User: How can a minibinder grip a helical surface where nonpolar side chains, which favor burial, lie among charged ones that need water or a partner? The target is a DUF4274 domain-containing protein from Cytophagales.

Target sequence: MLKLTQEQIQFIKDKIFDVFYSLSKKQQWEIEKSADENTEILKLRIENVEKLKTAEELHYLIKNWNWDDGDEIPLLILTYPECDRGTALMIYWLNTPDYYARYEKSQDVPSFDIDGYLLYKEAENLLLEGFFKQERIKFNPRSIASWEGFDNEKIPSKLKEPSEGEDFLF

Starting binder: RRRRRRRRRRAEEEEEDEEEDEAEERAAAKAMAKSFLDVLDEVFPGVDESDDGDSAVAQRVTHLKAMAREQIEVLDEMEAEEQQ

Reply: It has to cover the nonpolar patches while accommodating the charges around them. All structures and binding effects here are computed, not measured. The starting binder meets the target mainly through its second and third helices. Each variant mutates the best binder so far, called the incumbent, and is compared with it.

User: What happens with phenylalanine 44 to histidine plus leucine 75 to phenylalanine?

Reply: The binder's Phe44, in a loop, rests against the target's Ile46 and Glu50, while its Leu75, in helix 3, meets the target's Ser111. The variant ranks far worse. It has no reliably predicted placement, so its contacts are unknown. Histidine may be too polar beside Ile46, or phenylalanine too bulky beside Ser111, but the effects cannot be separated.

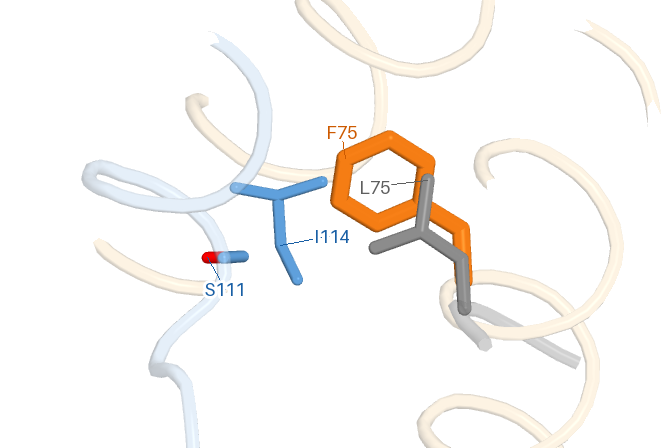
Leucine 75 to phenylalanine, with the old side chain gray, the new one orange, and the target's Ser111 and Ile114 blue. Only one of the repeated predictions is pictured each time, with dashes for its possible hydrogen bonds; the discussion ignores those that don't recur across predictions.

User: What about arginine 1 to lysine with glutamate 42 to alanine?

Reply: The binder's terminal Arg1 grazes the target's Trp67, Leu94 and Thr96, and its Glu42, in helix 2, forms a salt bridge with the target's Lys43. This pair is predicted to be very damaging. The model cannot place the binder with confidence. Alanine cannot keep the salt bridge, a plausible cause, though the lysine may contribute.

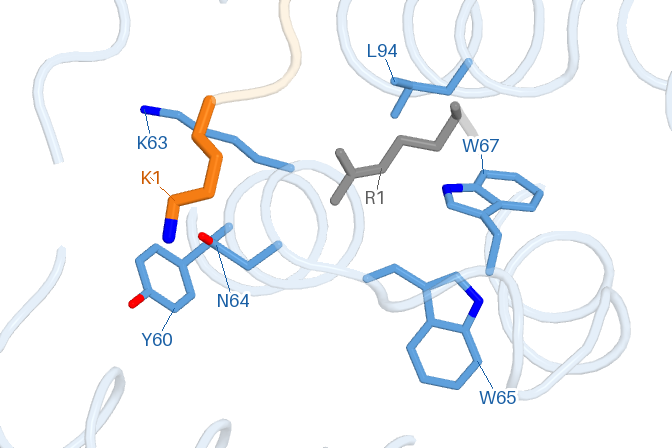
Arginine 1 to lysine, with the variant overlaid on the earlier pose, near the target's Trp65, Trp67 and Leu94.

User: And arginine 1 to isoleucine alone?

Reply: This replaces the same arginine at the edge of the target's Trp67, Leu94 and Thr96. The variant is predicted to bind better and becomes the incumbent. Ile1 brushes the target's Leu94 and Ile144. A nonpolar side chain may suit those neighbors, but such faint contacts do not fully explain the gain.

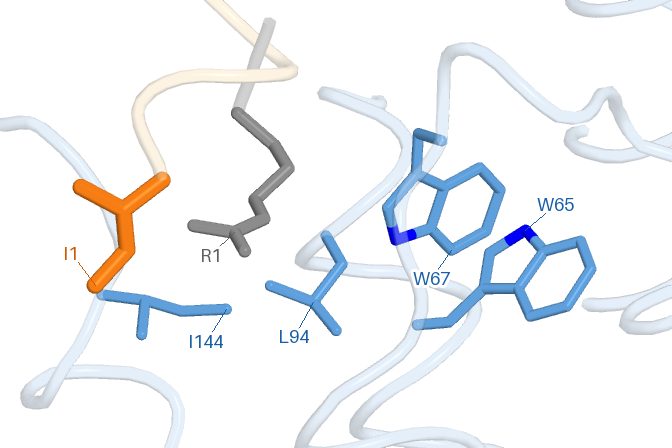
Arginine 1 to isoleucine among the target's Trp65, Trp67, Leu94 and Ile144.

User: How does glutamate 22 to tyrosine fare?

Reply: Glu22, in binder helix 2, hydrogen-bonds to the target's Ser111. The mutation is predicted to be tolerated, without gain, so the incumbent stays. Tyrosine only skims Ser111 and the binder shifts, suggesting that the hydrogen bond is dispensable.

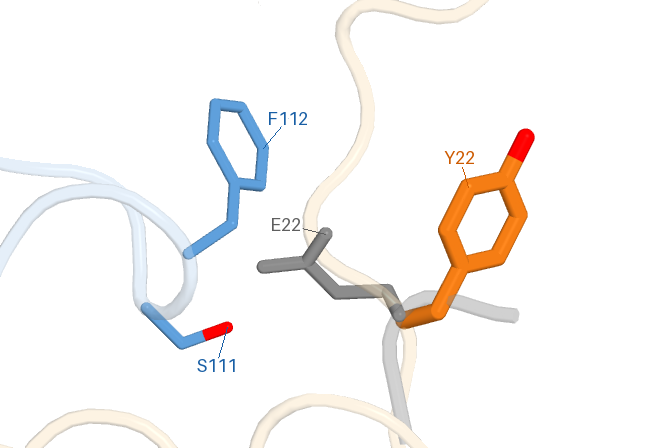
Glutamate 22 to tyrosine beside the target's Ser111 and Phe112.

User: What of arginine 8 to lysine with glutamate 77 to glutamine?

Reply: Arg8, in binder helix 1, lies against the target's Tyr99, and Glu77, in binder helix 3, just reaches the target's Gln107. The variant ranks about the same and is not kept. Lys8 has no lasting partner, while Gln77 retains the faint contact. Neither original interaction seems to contribute much.

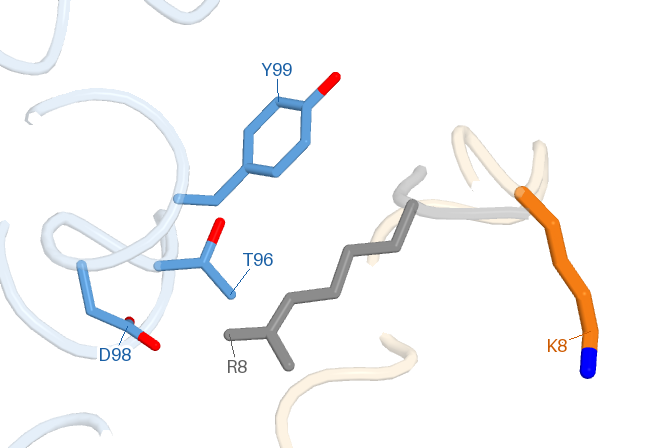
Arginine 8 to lysine near the target's Thr96, Asp98 and Tyr99.

User: Suppose isoleucine 1 to methionine comes with glutamate 70 to aspartate?

Reply: The binder's Ile1 lightly contacts the target's Leu94 and Ile144, and its Glu70, in helix 3, grazes the target's Ser106 and Leu118. The combination is computed to be unfavorable. Met1 settles against Ile144, while the shorter Asp70 loses steady contact. Either the lost reach at position 70 or methionine's greater flexibility could be responsible.

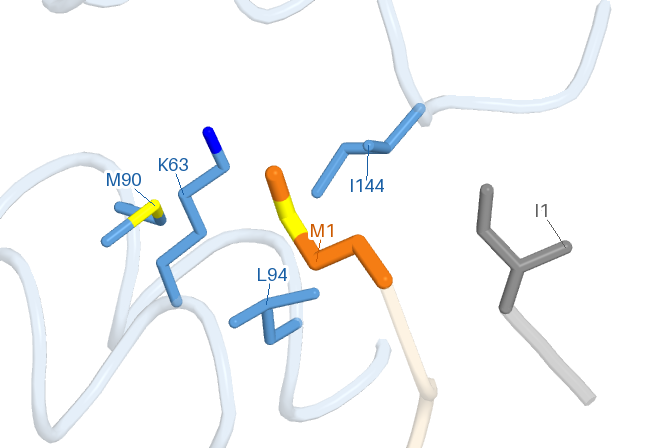
Isoleucine 1 to methionine, with the old binder overlaid on the new pose, near the target's Met90, Leu94 and Ile144.

User: What about arginine 8 to proline and glutamate 22 to aspartate?

Reply: In the incumbent, Arg8 meets the target's Tyr99 and Glu22 hydrogen-bonds to the target's Ser111. The ranking is essentially unchanged, and neither mutation is carried forward. Pro8 lies against the target's Thr96 and Tyr99, while Asp22 has no stable contact. The binder shifts, its Arg3 gaining backbone hydrogen bonds with the target's Asn66 and Trp67, and its Arg4 trading the target's Thr96 for Asn64. Gains and losses may cancel.

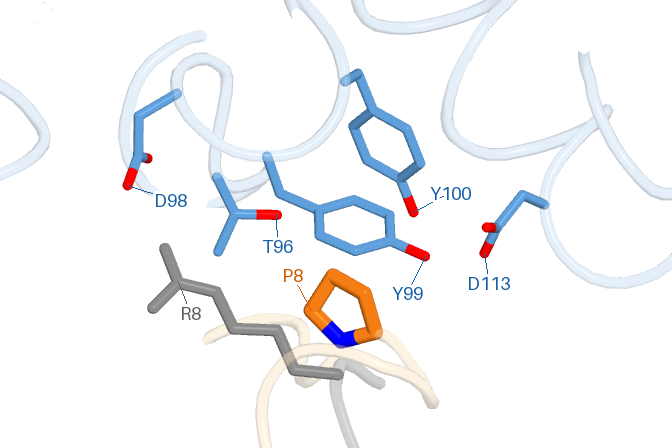
Arginine 8 to proline near the target's Thr96, Tyr99 and Tyr100.

User: What does arginine 60 to methionine do?

Reply: Arg60, in binder helix 3, forms a salt bridge with the target's Glu50, hydrogen-bonds to its Thr79, and lies along Thr79 and Tyr80. The mutation is predicted to destabilize the complex greatly. Methionine contacts the target's Leu76, Thr79 and Tyr80, but the pose moves and the binder's Leu64 leaves Thr79. Nonpolar contact apparently cannot replace arginine's charge pairing and hydrogen bonding.

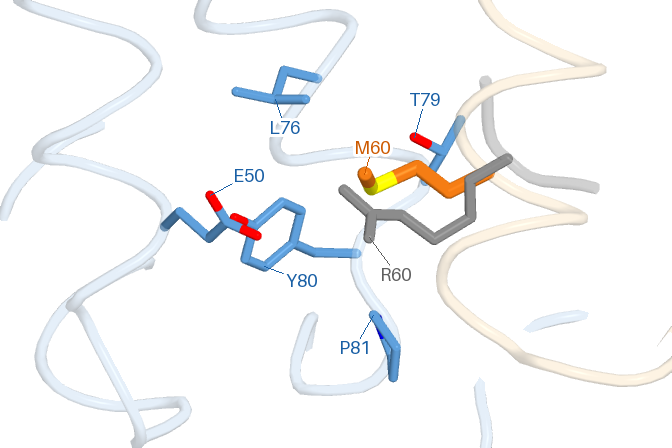
Arginine 60 to methionine among the target's Glu50, Leu76, Thr79 and Tyr80.

User: And leucine 64 to methionine?

Reply: Leu64, in binder helix 3, nestles against the target's Leu75, Leu76 and Thr79. This variant is predicted to bind far worse. Methionine keeps only Leu76, and the binder's Arg4 loses the target's Thr96. Since both side chains are nonpolar and similar in size, the patch probably favors leucine's branched shape.

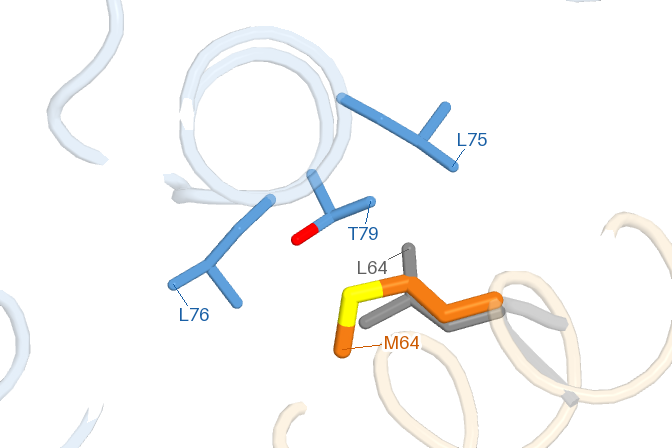
Leucine 64 to methionine beside the target's Leu75, Leu76 and Thr79.

User: How about glutamate 25 to aspartate with serine 35 to aspartate?

Reply: Both sit in binder helix 2, where Glu25 skims the target's Ser111 and Phe112 and Ser35 hydrogen-bonds to the target's Thr39. The pair is predicted to be advantageous and joins Ile1 in the new incumbent. Asp25 sits more snugly against Ser111 and Phe112, while Asp35 only brushes Thr39. Elsewhere, the binder's Glu22 gains a hydrogen bond to the Ser111 backbone, its Val43 reaches the target's Lys43, and its Phe36 leaves the target's Ile46. A closer fit around Ser111 may help, but neither mutation can be credited alone.

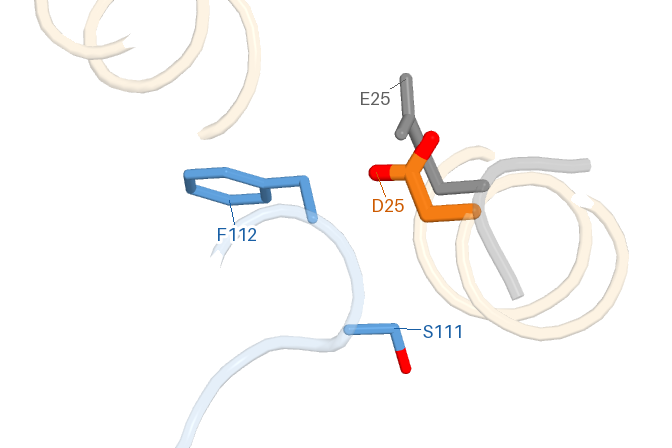
Glutamate 25 to aspartate beside the target's Ser111 and Phe112.

User: What happens with isoleucine 1 to arginine plus lysine 34 to arginine?

Reply: The binder's Ile1 grazes the target's Leu94 and Ile144, while its Lys34, in helix 2, has no regular partner. The variant ranks about level with the incumbent, which stays. Neither arginine holds a target contact. Isoleucine's earlier advantage may therefore depend on the rest of the sequence.

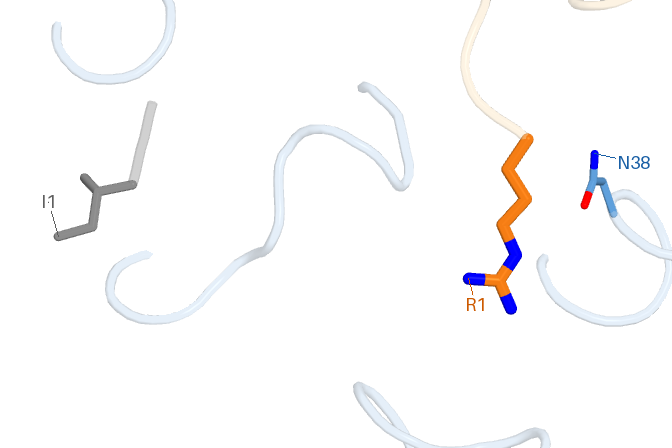
Isoleucine 1 to arginine, with the old binder overlaid on the new pose, near the target's Asn38.

User: And arginine 26 to asparagine with glutamate 70 to methionine?

Reply: Arg26, in binder helix 2, just reaches the target's Ser111, as the binder's Glu70 does the target's Leu118. Together the mutations rank worse. Asn26 hydrogen-bonds to Ser111, Met70 remains marginal at Leu118, and the binder's Met78 gains the target's Pro110 and Ser111. However, the binder's Glu22 loses its bond to the Ser111 backbone, and its Asp25 loses packing there. Asparagine may displace useful neighbors, although removing Glu70 could also matter.

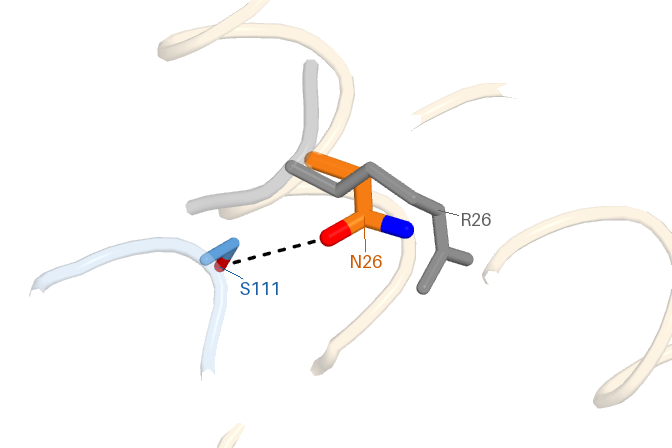
Arginine 26 to asparagine beside the target's Ser111.

User: What of aspartate 17 to leucine with leucine 75 to alanine?

Reply: Asp17, in a binder loop, makes no persistent contact, while the binder's Leu75 rests on the target's Ser111 and Ile114. The variant is computed to be strongly unfavorable. Neither new residue engages the target, and the binder's Asp25 loses its packing against Ser111. Alanine is probably too short to cover Ile114, though a cost from the loop leucine cannot be excluded.

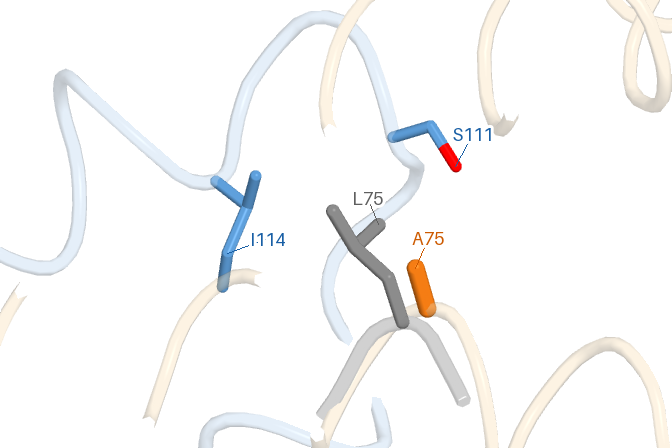
Leucine 75 to alanine near the target's Ser111 and Ile114.

User: How does methionine 32 to asparagine fare?

Reply: Met32, in binder helix 2, lightly contacts the target's Glu72 and Asp115. Binding is predicted to be much worse. The binder shifts, placing Asn32 against the target's Tyr80. Its Arg60 and Glu77 lose hydrogen bonds to the target's Thr79 and Gln107, respectively, and its His63 loses packing against the target's Glu122. Methionine may support the binder's fold or seating in a way that a short polar residue cannot.

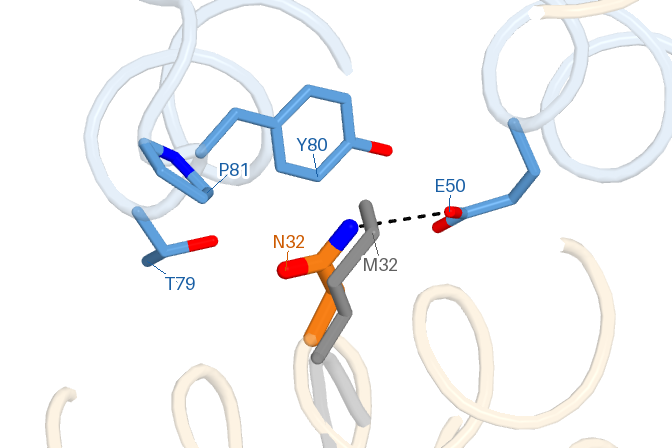
Methionine 32 to asparagine, with the old binder overlaid on the new pose, near the target's Glu50, Thr79 and Tyr80.

User: What about arginine 7 to lysine?

Reply: Arg7, in binder helix 1, brushes the target's Asp113. The mutation is computed to be neutral and is not kept. Lys7 forms a salt bridge with the target's Asp71 and hydrogen-bonds to its Asn95 and Tyr100. These bonds may only repay the cost of stripping water from the polar groups.

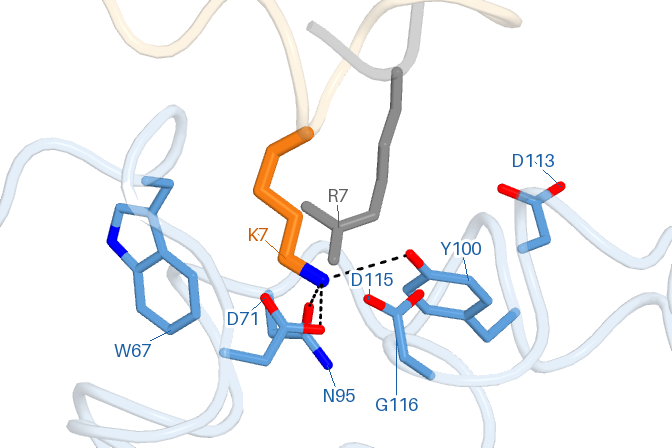
Arginine 7 to lysine among the target's Asp71, Asn95, Tyr100 and Asp113.

User: And lysine 34 to arginine by itself?

Reply: The binder's Lys34 has no consistent partner on the target. The swap is predicted to be tolerated, leaving the incumbent in place. Arginine finds no partner either, and preserving the charge away from the interface probably changes little.

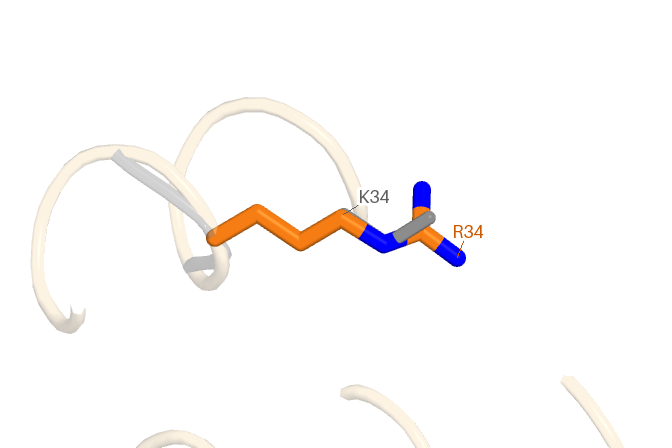
Lysine 34 to arginine, with no target residue close enough to be drawn.

User: What does methionine 78 to histidine do?

Reply: Met78, in binder helix 3, lies against the target's Gln107. This variant ranks about the same and is not adopted. Histidine hydrogen-bonds to the target's backbone at Gln107 and Val109, apparently an even trade of packing for polar bonds.

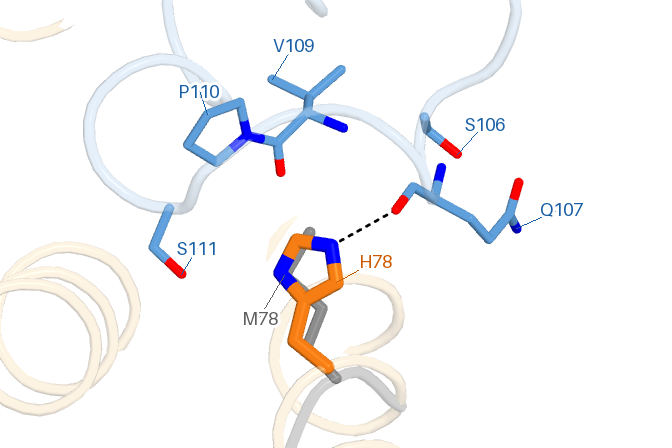
Methionine 78 to histidine near the target's Gln107, Val109 and Pro110.

User: Which design is best overall?

Reply: It carries arginine 1 to isoleucine, glutamate 25 to aspartate and serine 35 to aspartate. It ranks far better than the start, and its interface is predicted with confidence.

Final binder: IRRRRRRRRRAEEEEEDEEEDEAEDRAAAKAMAKDFLDVLDEVFPGVDESDDGDSAVAQRVTHLKAMAREQIEVLDEMEAEEQQ

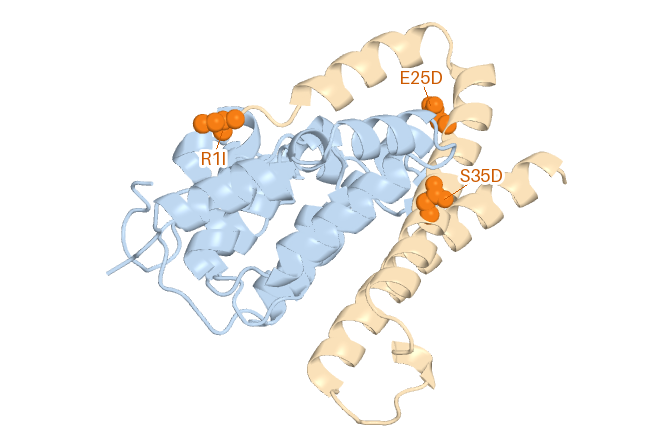
The final complex, with the target pale blue, the binder pale orange, and side chains that differ from the start as orange spheres.

User: So what does this target want from a binder?

Reply: The predictions most clearly favor three binder residues: Arg60, whose positive charge meets the target's Glu50; branched Leu64, against the target's Leu75, Leu76 and Thr79; and Met32, despite its faint contacts. Paired mutations suggest, less firmly, keeping the binder's acidic Glu42 by the target's Lys43, its aromatic Phe44 by the target's Ile46, and its Leu75 by the target's Ile114. The binder's Phe36, Val39, Val43, His63, Met67 and Gln71 also line the modelled interface, but no variant tests them.

The predictions also favor aspartates at binder positions 25 and 35 together and, depending on context, isoleucine at position 1. Positions 7, 8, 22, 34, 77 and 78 tolerate the substitutions tried, and extra hydrogen bonds there bring no computed gain. The predictions argue against methionine at 60 or 64 and asparagine at 32, and counsel caution in replacing the binder's Glu70 or resizing its Leu75.